Mutating a minibinder against a Thalassomonas acetyltransferase

Our target is a GNAT family N-acetyltransferase from Thalassomonas: MTTFDEIKINPLTPKQWPEFMRIRLYPDQQRFVPTPEKIRGQFIFERTDKKAPFEIFVIELDNQVAGFFTLVKDVDDYLWFGGFQIDIAFQNAGIGRAVFERLFAFVAKSPEYAGISLNVQYSNKTVIRFYQRMGLSQVAMMKPADEALWLMKISRENILQMVKKSA

Our starting binder has 84 residues: MSKDEKYAKKIKKLAKKLKKKRKSGGDKKEKDELINEIVKFMIKVSLPSLRKLKPVFKELGLEEVFRIGLRIWFQFSKGNFDDL

Co-folded model of the target and the binder:
């Protein structure tokens, strides 16, 4: 089981693009998340906004790229979390929980963020349950295509409670 | 007119309608339905068309709506990335 201190999370560096592009998911997982190519494109598209830049963060374990996620500050001061993917080789090792513990610690130290928010497709039941275990709640739904998207959030207040329990 | 251009034109019309509804104090449900409709069309256009729409949304004071649509575009869109 991977712990808080075993992973490193840093902004993607240029040397890491090849490893980032090789992140693998099972086919039934890939349908729920954008490909690495799309995340790169979103990164390029959004980086013209220096005030609140879209950032790709790489998750490393044993000096290997194990996965990634993206962050950007939203208009309601929630930290928007997206693109979360863990390579097949690193799945089921507790990295998801470790990442969220690190995110909670970061938000706890950073009063400019009101919480964490994300979207998840309605049919992605396993991931919805994971986010619920991390303390996120479904707060709204959109249906821009055939499948609905849940907006899920956890407030700064609840994050602070989570961080105190882990200390 | 291409399908891409027709959707972009529809998106602009809906965005202007949303601005008017916000200015007049319109019903939250109506505004949320307009936002959903805008995003529905945004995920159907090409990335170059989205680039052209960004300053339109900014001028209308709707940049947050554009960001919602952009996130969902990258979540649902398949294979329309060659234009970068």
């Amino acid at each position: 089981m991977t712990t808080f201190d075993e992973i490193k999370i840093n902004p993607l560096t240029p040397k890491q693009w090849p490893e980032f592009m090789r992140i693998r998911l099972y086919p039934d997982q890939q349908r729920f998340v954008p490909t690495p190519e799309k995340i790169r494109g979103q990164f390029i598209f959004e980086r013209t906004d220096k005030k609140a830049p879209f950032e790709i963060f790489v998750i490393e374990l044993d000096n290997q790229v194990a996965g990634f996620f993206t962050l950007v500050k939203d208009v309601d001061d929630y930290l928007w979390f997206g693109g979360f993917q863990i390579d097949i080789a690193f799945q089921n090792a507790g990295i998801g929980r470790a990442v969220f513990e690190r995110l909670f610690a970061f938000v706890a130290k950073s009063p400019e963020y009101a919480g964490i928010s994300l979207n998840v497709q309605y049919s992605n039941k396993t991931v919805i349950r994971f986010y619920q275990r991390m303390g996120l709640s479904q707060v709204a739904m959109m249906k821009p295509a055939d499948e609905a998207l849940w907006l899920m959030k956890i407030s700064r207040e609840n994050i602070l409670q989570m961080v105190k329990k882990s200390a | 007119m291409s399908k891409d251009e027709k959707y972009a034109k529809k998106i602009k019309k809906l965005a202007k309608k949303l601005k008017k509804k916000r200015k007049s104090g319109g019903d939250k449900k109506e505004k949320d339905e307009l936002i959903n409709e805008i995003v529905k069309f945004m995920i159907k256009v090409s990335l170059p068309s989205l680039r052209k729409l960004k300053p339109v949304f900014k001028e209308l004071g709707l940049e947050e709506v554009f960001r919602i649509g952009l996130r969902i575009w990258f979540q649902f869109s398949k294979g329309n990335f060659d234009d970068l």

The site has two sides. One is a target helix bearing K38, G41, Q42 and F45; the other is a strand-and-loop patch around M142, P144 and L149. The binder's fourth helix reaches both. Every structure and binding outcome here is predicted, not measured. We compare each mutant with the best so far, the working design.

1. K58->R/F66->Y gives a predicted gain in affinity. Binder position 58 has no steady contact either way, and Y66 only grazes target F45, where phenylalanine rested against it. Elsewhere, binder L50 reaches F45 and binder R67 forms a salt bridge with target D74. The benefit may be indirect, and we cannot credit either mutation alone. Both go into the working design.

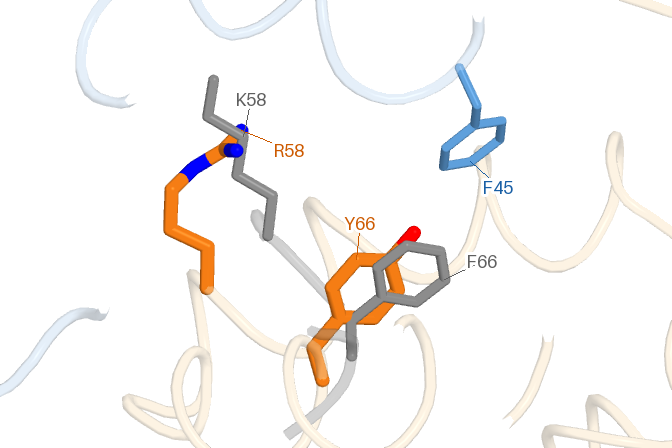
K58->R/F66->Y near target F45, with old side chains gray, new ones orange and target residues blue. Dashes in these pictures mark polar contacts in a single prediction; the text counts only contacts that most of the models share.

2. After K54->R, we expect affinity on a par with the working design. Either positive side chain, here on the binder's third helix, makes a salt bridge with target D49. Arginine's extra packing there seems to add little, so lysine stays.

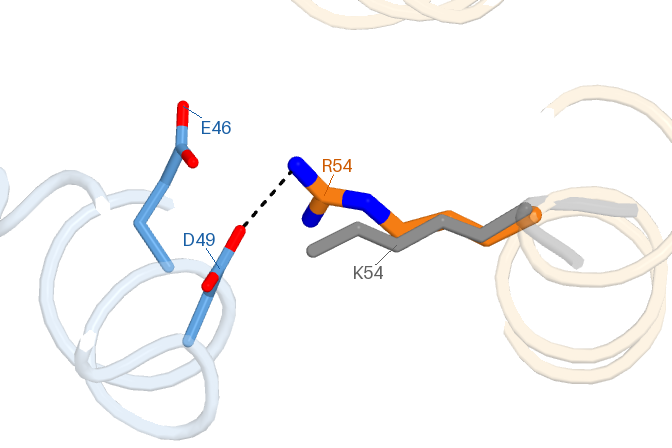
K54->R with target E46 and D49.

3. Under I72->K, predicted binding is worse. Binder I72, on the fourth helix, lies against target P144 and L149; lysine keeps only L149, and the binder repositions. A charge probably suits this nonpolar patch poorly.

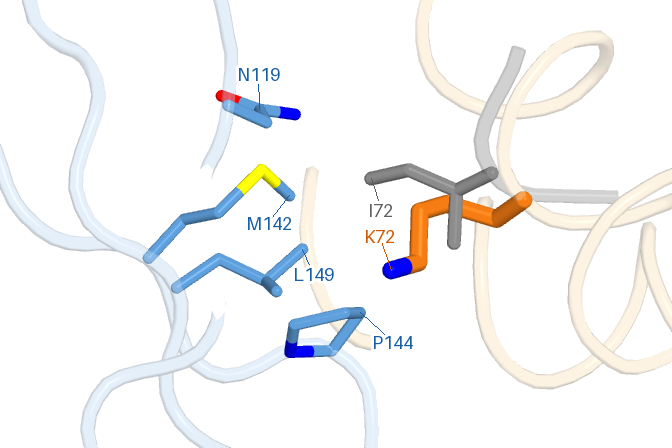
I72->K with target M142, P144 and L149.

4. F74->M reduces modelled affinity. The binder's ring lies across G41, Q42 and F45 of the target helix. Methionine keeps Q42 but turns toward target P34, K38 and I39 as the binder moves. Glycine leaves an open spot on a helix, which a flat ring may cover better than a flexible chain.

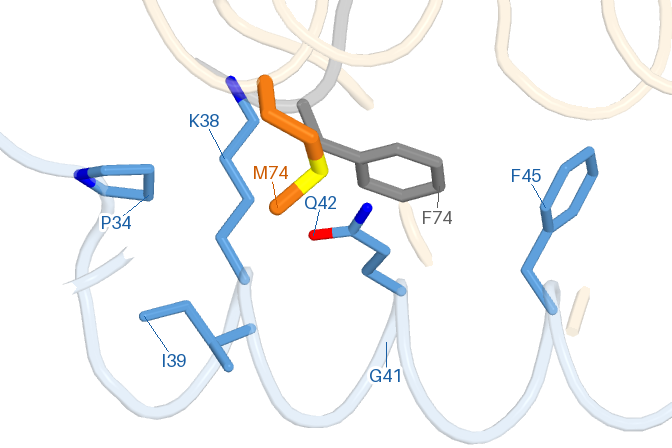
F74->M with target P34, K38, G41, Q42 and F45.

5. L47->A/F74->D seems to hurt predicted binding badly. Alanine gives up binder L47's contact with target F45. Aspartate abandons target G41, Q42 and F45, touching P34 and making a backbone hydrogen bond with K38 in a displaced complex. Both mutations strip nonpolar cover from F45, a plausible cause.

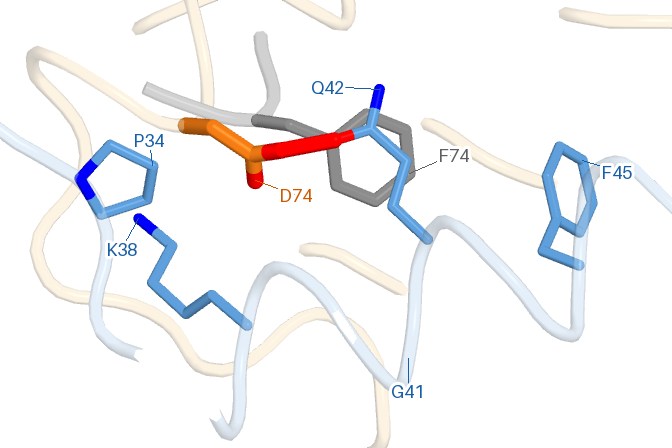
F74->D with target P34, K38, G41, Q42 and F45.

6. L84->F yields no real change in computed affinity. The binder's last residue trades target G41 for I44 and F45. One nonpolar contact apparently substitutes for another, and we keep leucine.

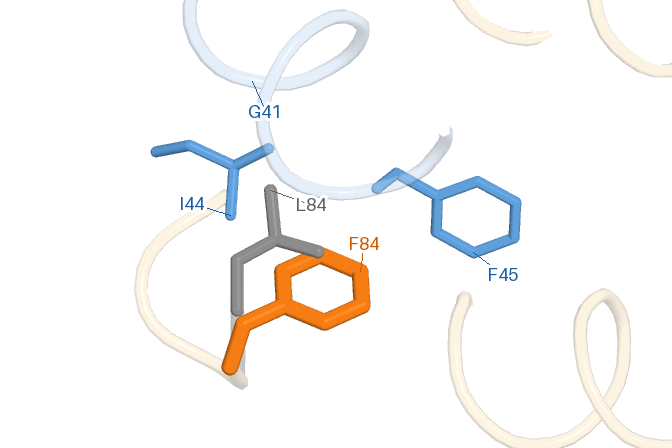
L84->F with target G41, I44 and F45.

7. After K40->R/K54->R, expected affinity is again level. On the binder's second helix, R40 still touches target P144 and adds a hydrogen bond to the K143 backbone, while binder N36 loses its packing there. Binder R54 retains the bridge to target D49. These look like even exchanges, and neither is kept.

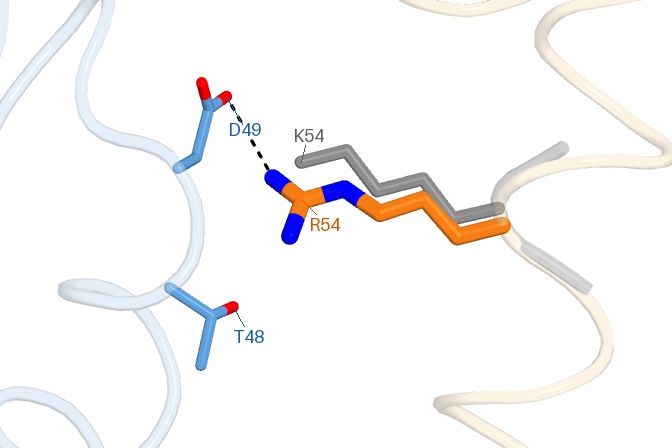
K54->R with target T48 and D49.

8. Under N36->F/K40->V, predicted binding is far worse. Binder N36 had hydrogen-bonded to the backbone of target K143, and binder K40 had leaned on P144. Phenylalanine's side chain cannot make that bond, and valine is short. Either might matter, but the mutant cannot be placed reliably, so its contacts tell us nothing.

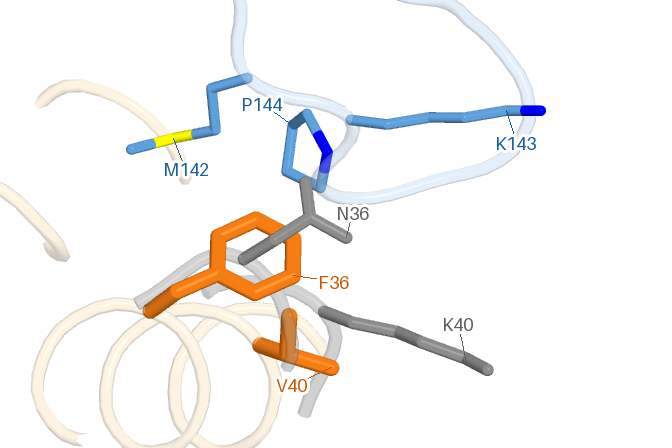
N36->F/K40->V with target M142, K143 and P144.

9. Y66->A lowers modelled affinity. Binder Y66 only brushes target F45, yet with alanine the binder resettles, its L50 leaves F45, and its R67 loses target D74. The ring may be supporting its neighbors.

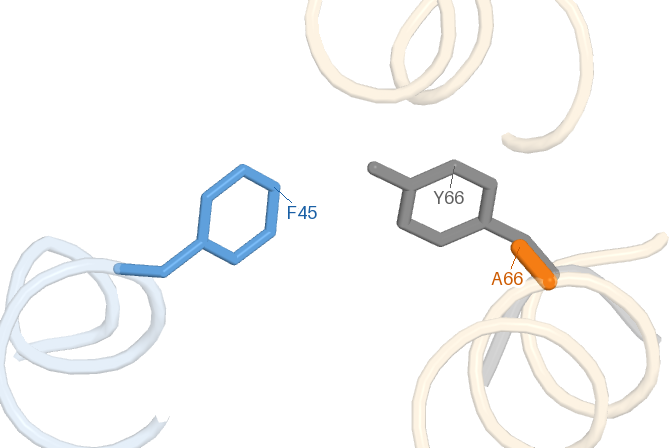
Y66->A with target F45.

10. L70->I/Q75->R seems not to matter for predicted binding. Binder I70 meets target F45 and E46 as leucine did. Binder R75 stays against target P34 and adds a backbone hydrogen bond with K38, but binder L50 and I72 each lose a contact. Gains and losses may cancel, and the working design stands.

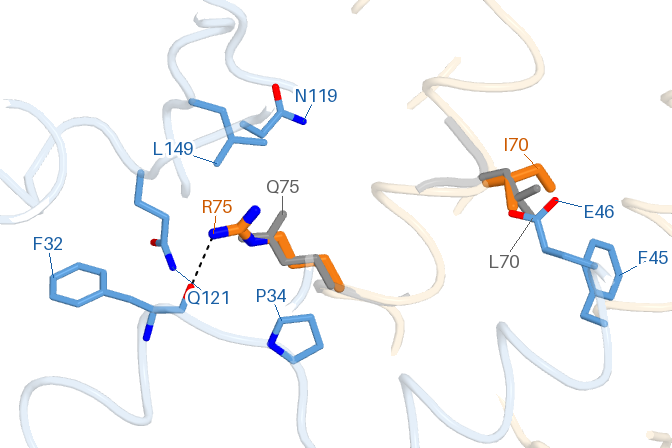
L70->I/Q75->R with target P34, F45, E46 and N119.

11. E64->D/F81->E brings a computed gain in affinity. Both binder positions loosen their hold, 64 on target V75 and 81 on target K38. The binder shifts, and its R67 gains a salt bridge with target E46. An acid near the target's K38 and R40 could be favorable, but the contacts do not clearly explain the gain. We carry both forward.

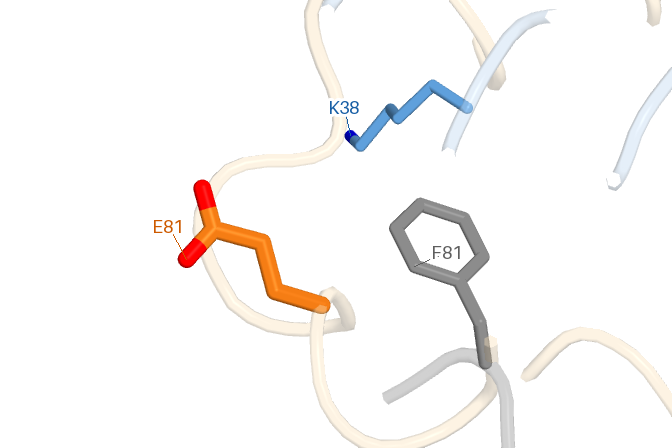
E64->D/F81->E near target K38, with the old binder laid onto the new pose.

12. After N36->Q, expected affinity matches the working design. The longer amide preserves the hydrogen bond to the target's K143 backbone and also touches M142, while binder V39 loses target P144. Either amide seems to serve, and asparagine remains.

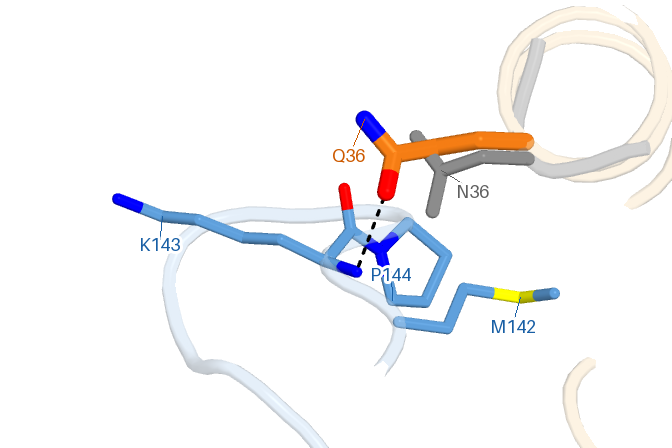
N36->Q with target M142, K143 and P144.

13. Under G79->F, predicted binding is better. Glycine, in the binder's final loop, had no steady contact; phenylalanine lies against target E37, K38 and G41. Binder F74 and Q75 gain backbone hydrogen bonds with K38, and binder E81 forms a salt bridge with target R40. The ring probably covers unused helix surface and steadies the loop. It joins the working design.

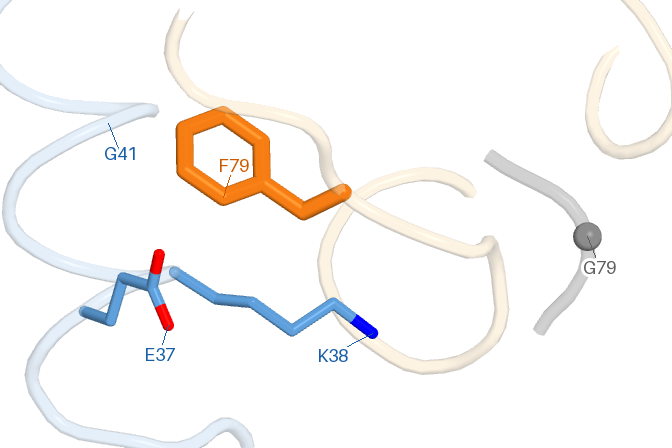
G79->F with target E37, K38 and G41, the old binder laid onto the new pose.

14. I72->A/F79->V weakens modelled affinity. Binder A72 touches target P144 but not L149. Binder V79 loses the ring's contacts, and the bonds from binder F74 and Q75 to target K38 disappear. Both replacements are nonpolar, so lost size is the likely problem, though we cannot divide the blame.

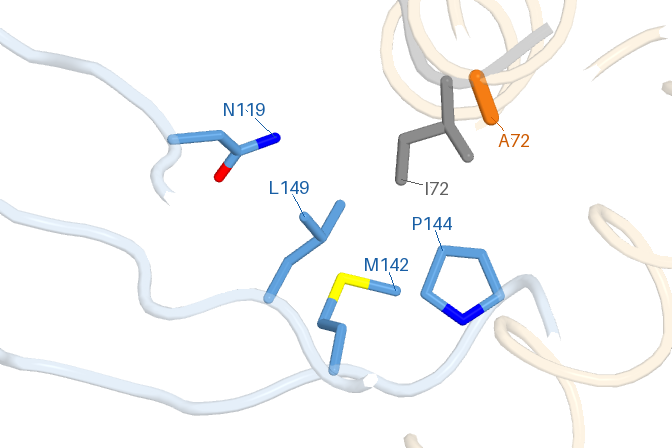
I72->A with target M142, P144 and L149.

15. F76->V/E81->N seems to hurt predicted binding. Binder F76 had reached target Q121, E147 and L149; valine holds none of them. Binder N81 swaps the salt bridge with target R40 for a hydrogen bond to the E37 backbone. It also removes a like-charge pairing with E37, but that apparently cannot offset the losses.

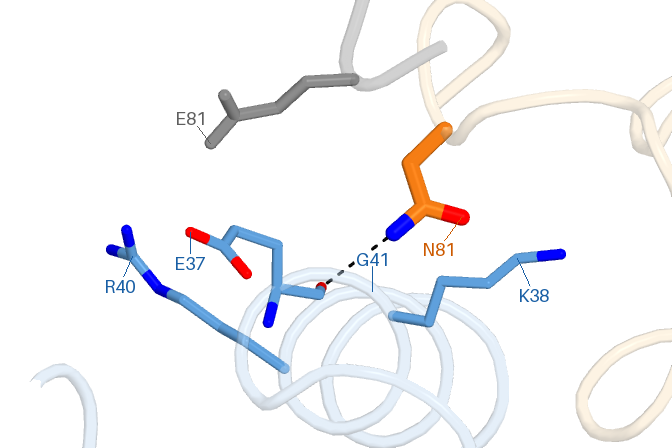
E81->N with target E37, K38 and R40.

16. F79->D/L84->V gives a loss in computed affinity. Binder F79 had covered target E37, K38 and G41, and binder L84, by this point, target G41, I44 and F45. Neither replacement makes steady contact, and the bridge to target R40 goes too. The binder's tail probably needs more nonpolar bulk here.

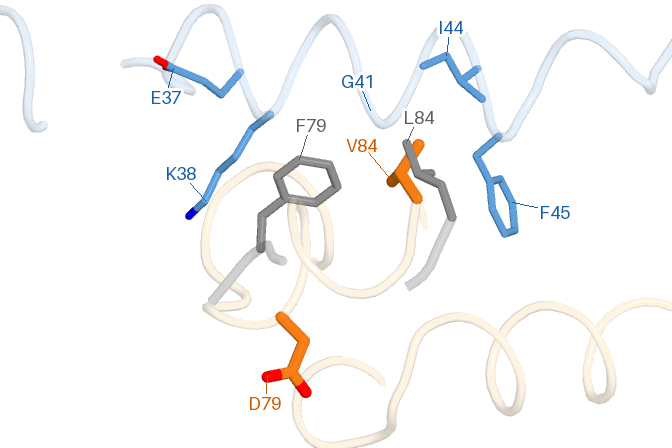
F79->D/L84->V with target E37, K38, G41, I44 and F45.

17. After I68->T/F74->L, expected affinity falls far below the working design. Binder T68 still touches target M142, though it is smaller and more polar. Binder L74 keeps target Q42 and the backbone bond with K38, but loses G41 and F45. That echoes the other replacements at 74, although threonine may share the cost.

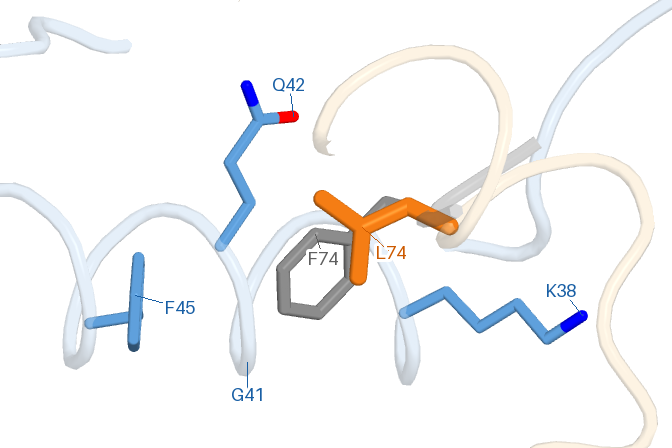
F74->L with target K38, G41, Q42 and F45.

The best design is therefore mutant 13, carrying K58->R/E64->D/F66->Y/G79->F/F81->E. Its interface is confidently modelled, and it is predicted to bind far better than the start.

Here is its sequence: MSKDEKYAKKIKKLAKKLKKKRKSGGDKKEKDELINEIVKFMIKVSLPSLRKLKPVFRELGLEDVYRIGLRIWFQFSKFNEDDL

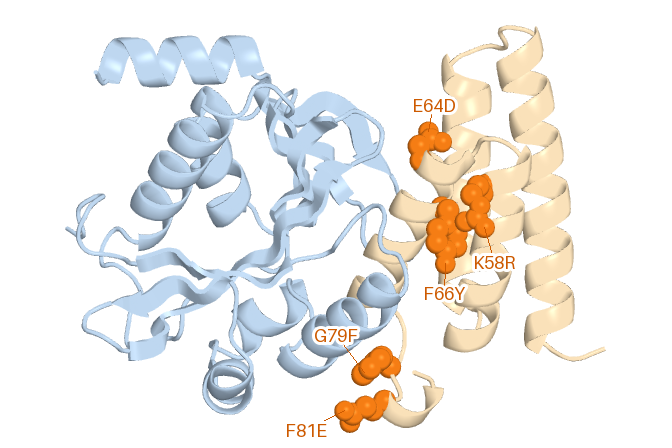
The final complex, with the target pale blue, the binder pale orange and side chains that differ from the start as orange spheres.

So what does this target want? The predictions favor broad nonpolar cover of its helix from K38 to F45, with phenylalanine at binder positions 74 and 79 and a ring at 66 in apparent support. At the target's P144 and L149, they favor a large, uncharged side chain like binder I72. Paired mutations suggest, less firmly, keeping bulk at binder 47, 68, 76 and 84.

Around that core, the favored design has an amide at binder 36 for the target's K143 backbone, a long basic side chain at 40, positive charges at 54, 67 and 71 facing target D49 and D74, and an acid at 81 facing target R40. Conservative swaps at binder 36, 40, 54 and 70 leave predicted affinity about level. What the predictions advise against is shrinking the nonpolar anchors, putting charge in their place, or giving up the ring at 74, even for another hydrophobic side chain.